The target is a STAS domain-containing protein from Pseudoalteromonas.

Target sequence: MSECFKFPSELTIYEVQETFNEVKSYISDKEEVSFDFSETTEVDSAGLQLIIWVVYHSQKVGLNIETISTNELIEARFKKLGVGISTPKIE

Starting binder: MKLPKTKEEFRELLKENVKKNLELVKKLKEDGDVPIEQAGVEKIGGIILMVSEKGIFALFDLRGNELARVKTAEEIIEKGVEIYERRNQ

Structure prediction before any mutation:
Amino acid sequence: MSECFKFPSELTIYEVQETFNEVKSYISDKEEVSFDFSETTEVDSAGLQLIIWVVYHSQKVGLNIETISTNELIEARFKKLGVGISTPKIE
Amino acid sequence: MKLPKTKEEFRELLKENVKKNLELVKKLKEDGDVPIEQAGVEKIGGIILMVSEKGIFALFDLRGNELARVKTAEEIIEKGVEIYERRNQ
Repeated sequence: MSECFKFPSELTIYEVQETFNEVKSYISDKEEVSFDFSETTEVDSAGLQLIIWVVYHSQKVGLNIETISTNELIEARFKKLGVGISTPKIE
Repeated sequence: MKLPKTKEEFRELLKENVKKNLELVKKLKEDGDVPIEQAGVEKIGGIILMVSEKGIFALFDLRGNELARVKTAEEIIEKGVEIYERRNQ
């Protein structure tokens, strides 16, 4: 089982600071990361911004994102924004 | 867009970002399509602006620490400029 960071069921402005801190800690000692949004059932624009930041930050610092697990809600929100958050391609 | 060199340039960039983020909130309800740069994740002079559908404006540093949280666009712009000034001494 890869070390996967699981995002909370509510990811809104009230949760983003805590989630920022937790995901930073998770990333800080890894070369490969995986993100699991599958249980997130409530998200606001702040939560979506955090998800985008997490992906961009990981790429910016050179981490290998192995998997991204989503759900229909998250994919629908990002499809409408025109933002691609896809599972990593099979290598 | 170039990084701001003055307080006034920073203020204008932050105002634009607030406007774009408010449009983002509206479009999320209206099933709109918004470019990734307008999703509000870009650094604005070393801070990240987040605007919530719950009517809250917040600023974070690049390490994820919350720097300000207010309920109006005018207040977050004032707080952002204050933070910019402190960082540039």

All structures and outcomes here are computational predictions, judged at the interface, rather than measurements.

## Variant 1: L24Y, G32K

Binder L24, in the first helix, grazes target L81, and loop residue G32 grazes target K80. The variant ranks better and becomes the parent. Y24 lies against target S45 and Q49 and hydrogen-bonds to the S45 backbone, while K32 stays peripheral. The tyrosine looks the likelier contributor, but the two are not tested separately.

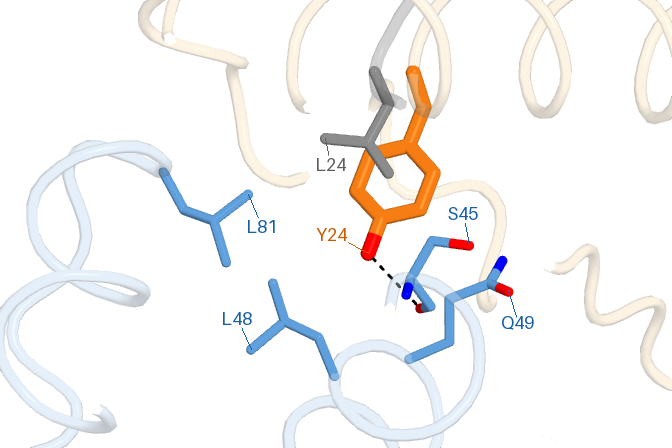
L24Y, with the old side chain gray, the new one orange, and target S45, L48, Q49 and L81 blue. Here and below, any dashes link polar atoms that lie close in one sampled model; the text counts only contacts that most of the models share.

## Variant 2: V34E

The binder's loop residue V34 rests on target L81 and shares a backbone hydrogen bond with target K80. With glutamate, the modelled interaction gets weaker. No reliable pose emerges, perhaps because a carboxylate is poorly accommodated against leucine.

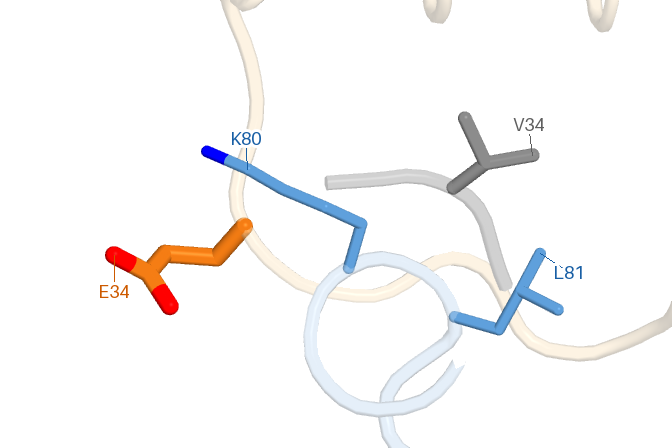
V34E laid onto the parent's pose, beside target K80 and L81.

## Variant 3: V51S, L62M, R69W

In the binder's first strand, the V51 backbone hydrogen-bonds to target S45 and Q49. Loop residue L62 brushes target K24 and W53, and third-strand R69 bonds to the target's I13 backbone. This combination ranks far worse. The binder cannot be placed with confidence, and no single mutation can be blamed.

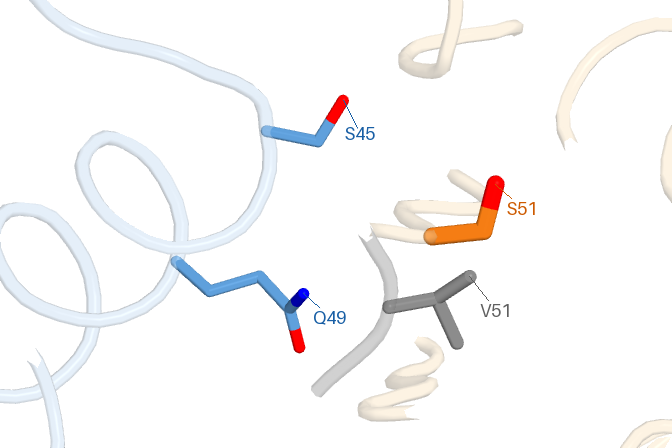
V51S with target S45 and Q49.

## Variant 4: L49K

Binder L49, also in the first strand, only skims target Q49. Lysine makes the modelled interaction much weaker and the pose uncertain. So marginal a contact hardly explains this; the charge may disrupt the binder's own packing.

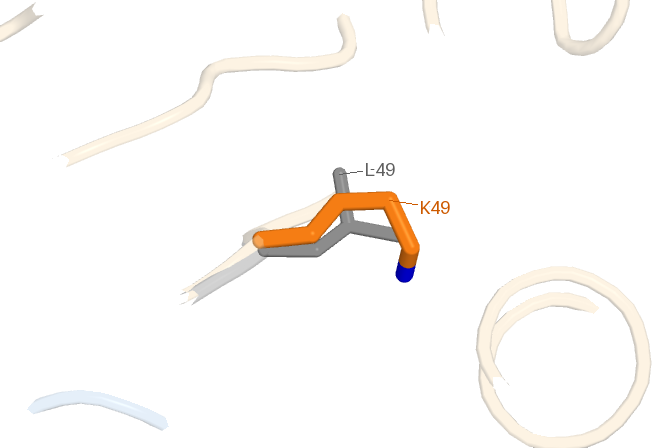
L49K, with no target residue near enough to draw.

## Variant 5: R63E

R63 sits in a binder loop at the fringe of target N21 and K24. Reversing its charge ranks better, and E63 is carried forward. The contacts remain faint, so the likely reason is electrostatic: an acid suits the nearby lysine better than arginine does.

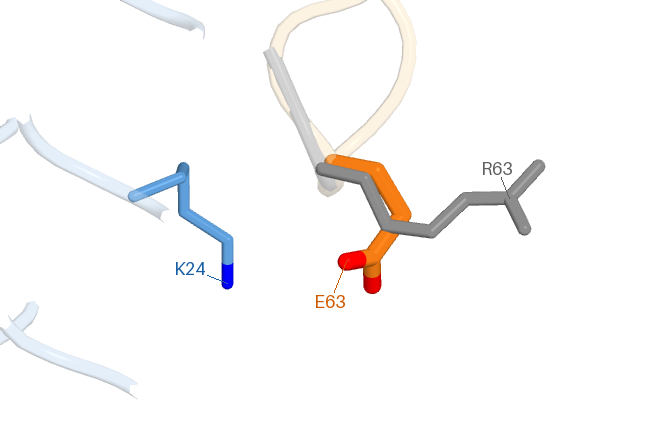
R63E near target K24.

## Variant 6: M50W, E53R

The binder's first-strand M50 nestles among target V16, F20, A46, Q49 and L50. In the following loop, E53 hydrogen-bonds to target S45, close to target D44. The pair ranks far worse, with no dependable pose. Tryptophan may be too bulky, or arginine may sacrifice the S45 bonds despite relieving repulsion from D44.

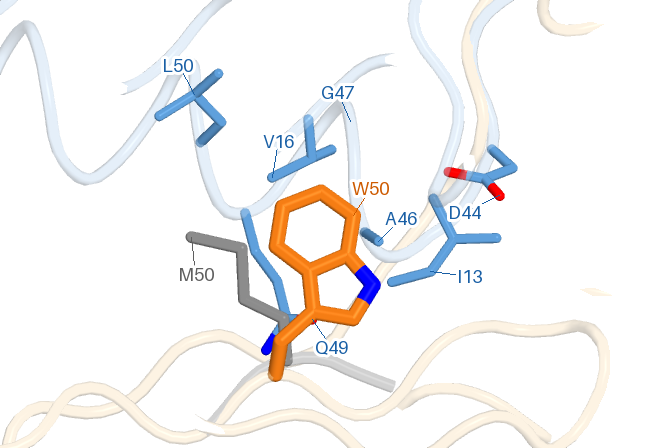
M50W laid onto the parent's pose, among target I13, V16, D44, A46, G47, Q49 and L50.

## Variant 7: I56V

From the binder's second strand, I56 contacts target I13 and Y14. The ranking is essentially unchanged, and the parent stays. Valine keeps only I13, but binder K54 picks up Y14, possibly compensating.

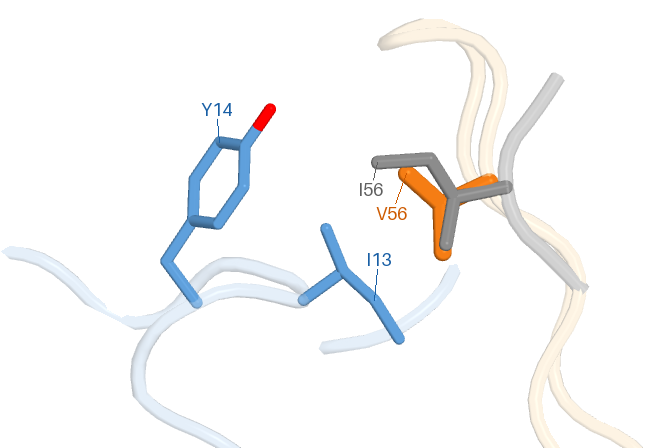
I56V with target I13 and Y14.

## Variant 8: I36A, N65A

Both are binder loop positions: I36 leans on target I52 and Y56, and N65 just reaches target N21. The modelled interaction weakens. A36 trades Y56 for target V83 and a backbone bond to target L81, while A65 has no consistent partner. Lost hydrophobic coverage could be responsible, though either mutation may contribute.

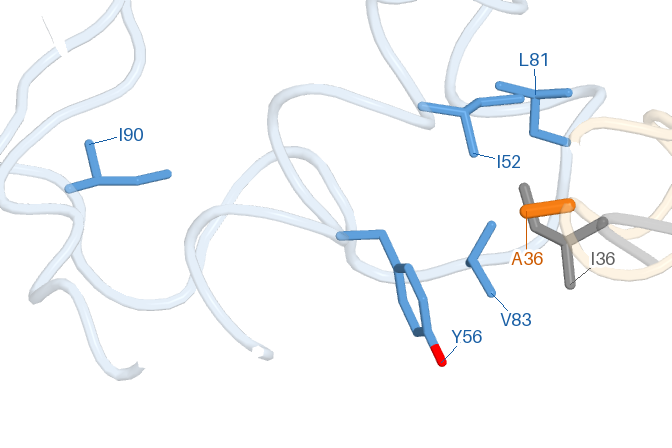
I36A amid target I52, Y56, L81, V83 and I90.

## Variant 9: Y24F, R69L

Binder Y24 and R69 hydrogen-bond to the target backbone at S45 and I13, respectively. Replacing both ranks far worse and leaves the pose unresolved. Neither new side chain can donate a hydrogen bond, a plausible cause, though their shares are unknown.

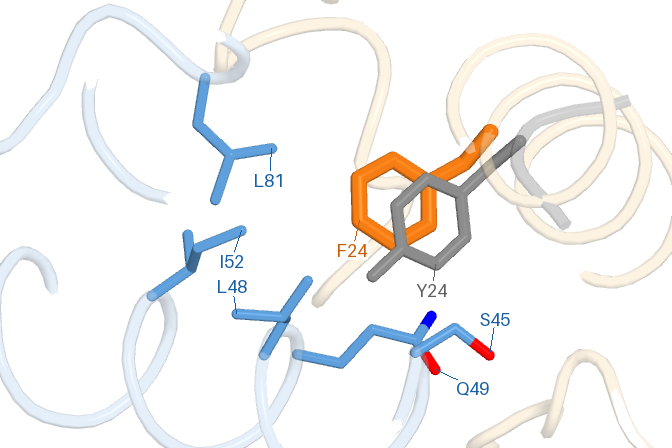
Y24F with target S45, L48, Q49, I52 and L81.

## Variant 10: V34I, I36A, M50F

Binder V34 meets target K80 and L81, I36 covers target I52 and Y56, and M50 occupies the patch around target V16 and F20. The modelled interaction holds about level, and none is kept. F50 reproduces methionine's contacts, suggesting that a modest ring fits. I34 loses its L81 packing, while A36 retains Y56 this time and bonds to the L81 backbone.

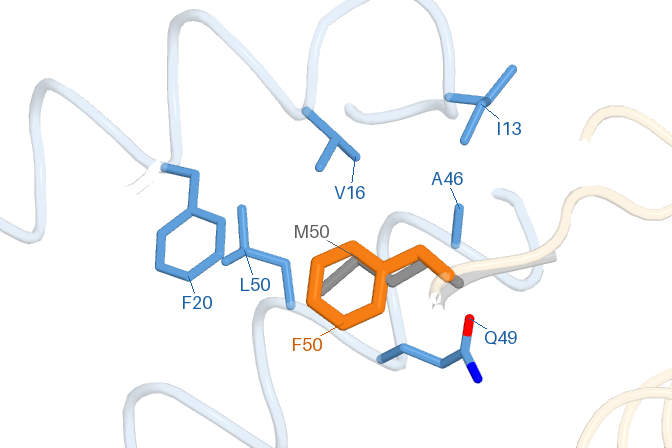
M50F among target I13, V16, F20, A46, Q49 and L50.

## Variant 11: V34L

Binder V34, against target K80 and L81, now changes alone. Leucine ranks about the same and is not adopted. L34 loses stable contact, and binder Y24 shifts from target S45 and Q49 to L81, joined there by binder L28. The rearrangement may offset the losses.

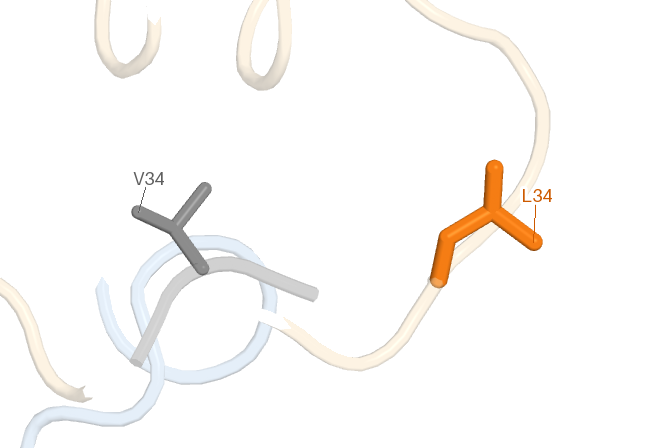
V34L with the parent laid onto the new pose and no target residue close enough to show.

## Variant 12: D31L, E53R, R69V

The binder's loop residue D31 forms a salt bridge with target K80, while E53 and R69 hydrogen-bond to target S45 and I13. The modelled interaction becomes far weaker. The binder docks differently, with L31 on target V16 and both R53 and V69 disengaged. Together, the original polar contacts probably help set its orientation.

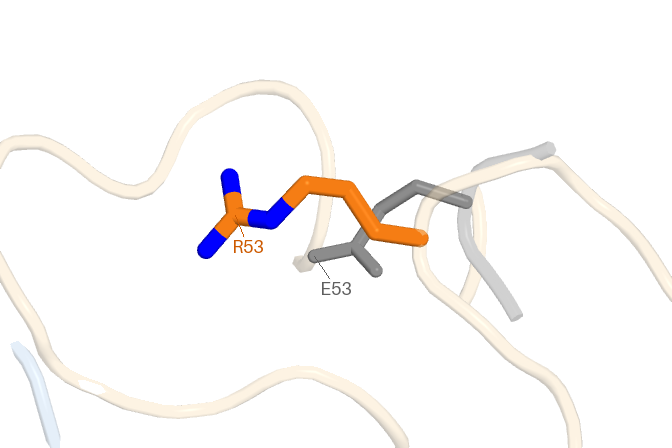
E53R with the parent laid onto the new pose and no target residue within drawing range.

## Variant 13: S52W

S52 ends the binder's first strand, against target I13. Tryptophan ranks far worse and yields no convincing pose. There is probably too little room for an indole here.

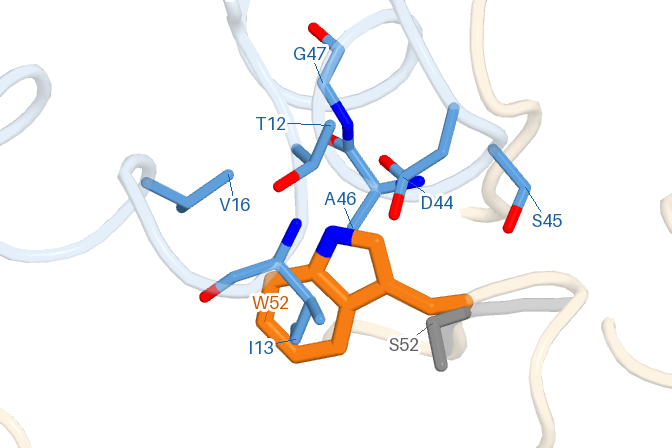
S52W laid onto the parent's pose, among target T12, I13, V16 and D44 to G47.

## Variant 14: K43R, A58I, E63Q

The binder's loop residue K43 has no lasting target contact, second-strand A58 grazes target I13, and E63 skirts target N21 and K24. The result is a much weaker modelled interaction. R43 approaches the like-charged target K60, I58 presses on I13, and Q63 stays near K24 without a complementary charge. Electrostatics, crowding or both could be responsible.

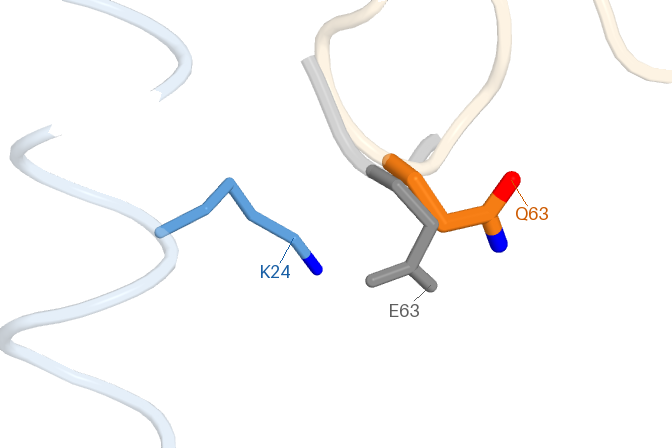
E63Q near target K24.

## Variant 15: D31Q, V51M

Binder D31 pairs with target K80, and V51 bonds through its backbone to target S45 and Q49. The variant ranks far worse. Those V51 bonds survive, and M51 adds one to target A46, but Q31 loses the salt bridge and binder I48 leaves target F20. The missing charge may matter, as may added bulk at 51.

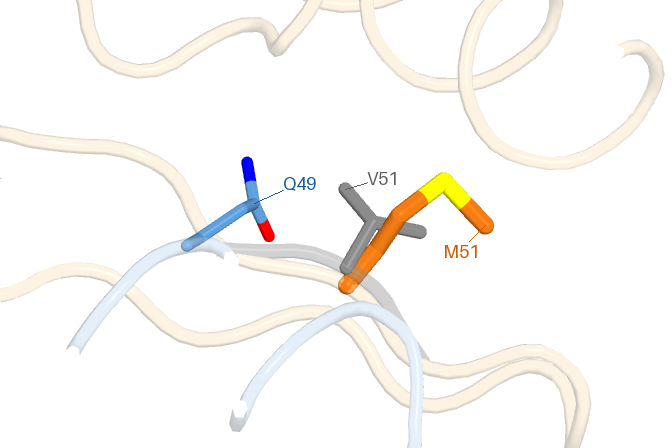
V51M beside target Q49.

## Variant 16: S52N

Binder S52, touching target I13, becomes asparagine. The modelled interaction gets stronger, making this the new parent. N52 keeps I13 and hydrogen-bonds to target D44, so a compact polar group seems to suit this spot. Elsewhere, binder E63 gains a salt bridge to target K24, while binder I48 and M50 lose target F20.

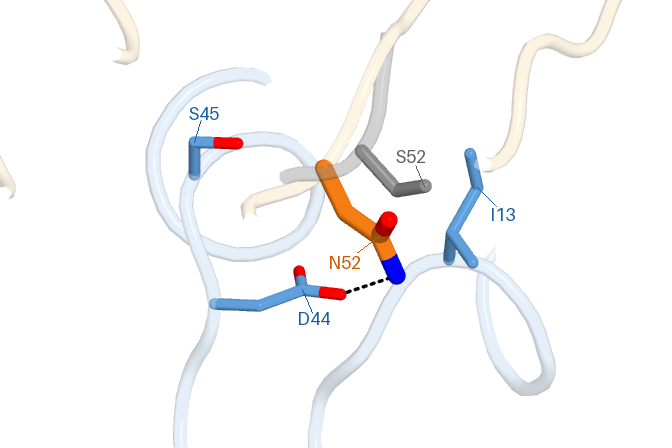
S52N with target I13, D44 and S45.

## Variant 17: V34I, G64F, N65Q

Binder V34 contacts target K80 and L81. In another loop, G64 lightly touches target Q17 and F20, and N65 target Q17 and N21. The set ranks better and is carried forward. I34 preserves valine's contacts, F64 settles against target V16, F20, L50 and W53, and Q65 lies along Q17 and hydrogen-bonds to N21. Burying a ring in that hydrophobic patch is an attractive explanation, but no variant isolates it.

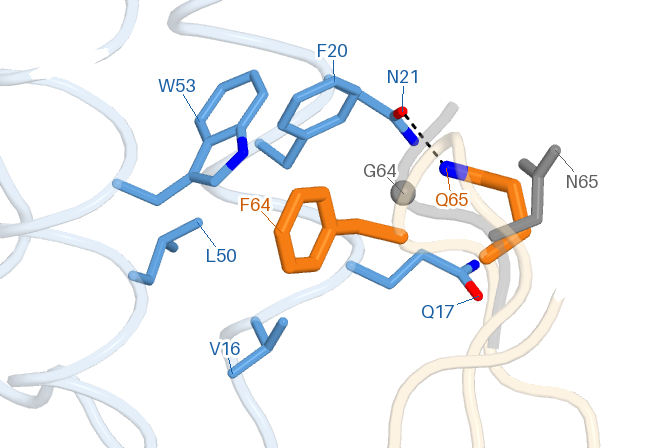
G64F and N65Q with target V16, Q17, F20, N21, L50 and W53.

## Variant 18: D33Y, I36M, A39K

Along one binder loop, D33 brushes target K80, I36 covers target I52 and Y56, and A39 touches target L81. The modelled interaction is weaker. Y33 rests on K80, M36 adds target V83, and K39 reaches I52 and the L81 backbone. However, binder N21 and Y24 lose their hydrogen bonds to target Q49 and S45, which may outweigh the gains.

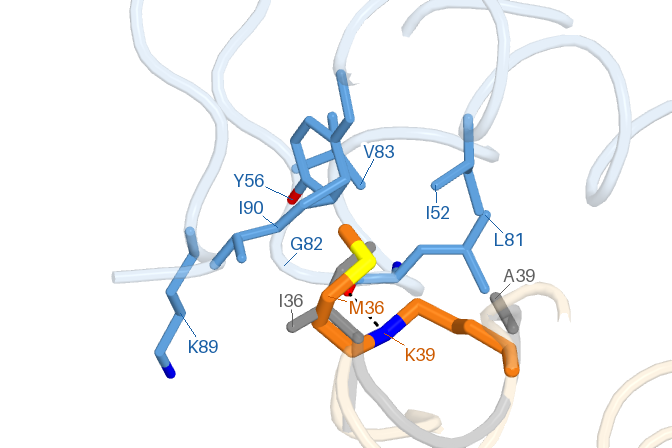
I36M and A39K near target I52, Y56, L81, G82, V83, K89 and I90.

## Variant 19: L28F

In the binder's first helix, L28 lies against target S45 and L48. The ranking hardly moves, so leucine stays. F28 also reaches target D44 and R77, but binder A39 and E53 lose packing on target L81 and S45, perhaps cancelling the benefit.

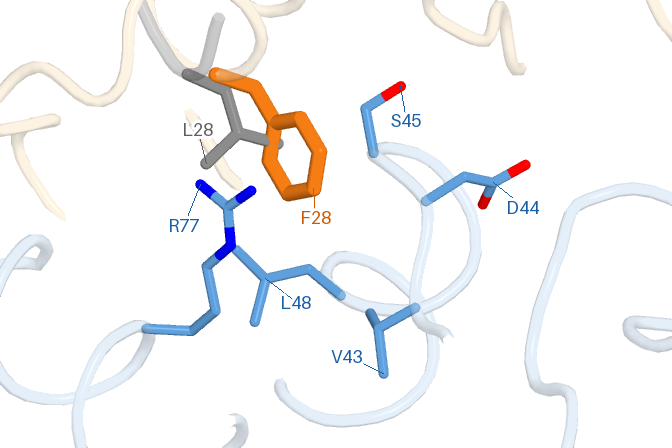
L28F with target V43, D44, S45, L48 and R77.

## What the predictions favor

The best design is variant 17, which carries L24Y, G32K, V34I, S52N, R63E, G64F and N65Q. It ranks far better than the start, and its interface is predicted with confidence.

Final binder: MKLPKTKEEFRELLKENVKKNLEYVKKLKEDKDIPIEQAGVEKIGGIILMVNEKGIFALFDLEFQELARVKTAEEIIEKGVEIYERRNQ

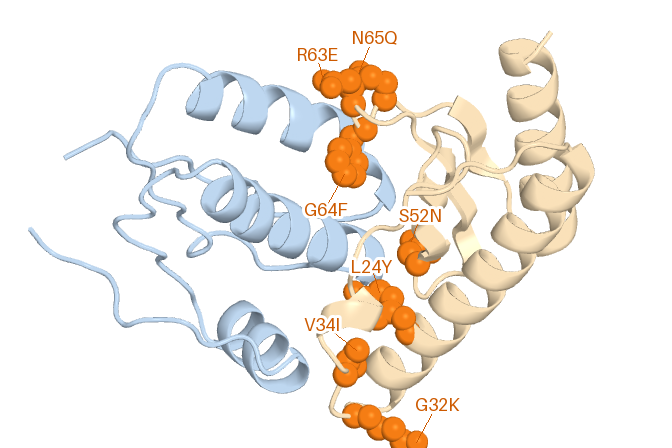
The final complex, with the target pale blue, the binder pale orange, and side chains changed from the start as orange spheres.

The predictions favor hydrophobic cover on two parts of the target. Binder F64 and M50 share the patch formed by target V16, F20, A46, L50 and W53, while aliphatic residues at binder 34, 36 and 39 meet target I52, Y56 and L81.

Around these, the clearest preferences, each from a single mutation, are asparagine at binder 52 facing target D44 and an acid at 63 facing target K24. Combined mutations suggest keeping binder Y24 and E53 for hydrogen bonds to target S45, D31 for target K80, and R69 near target I13 and Y14, along with V51 in the first strand.

The models disfavor a bulky ring at binder 52, lysine at 49 and glutamate at 34. Larger side chains also seem to offer little when their new contacts come at the expense of existing ones.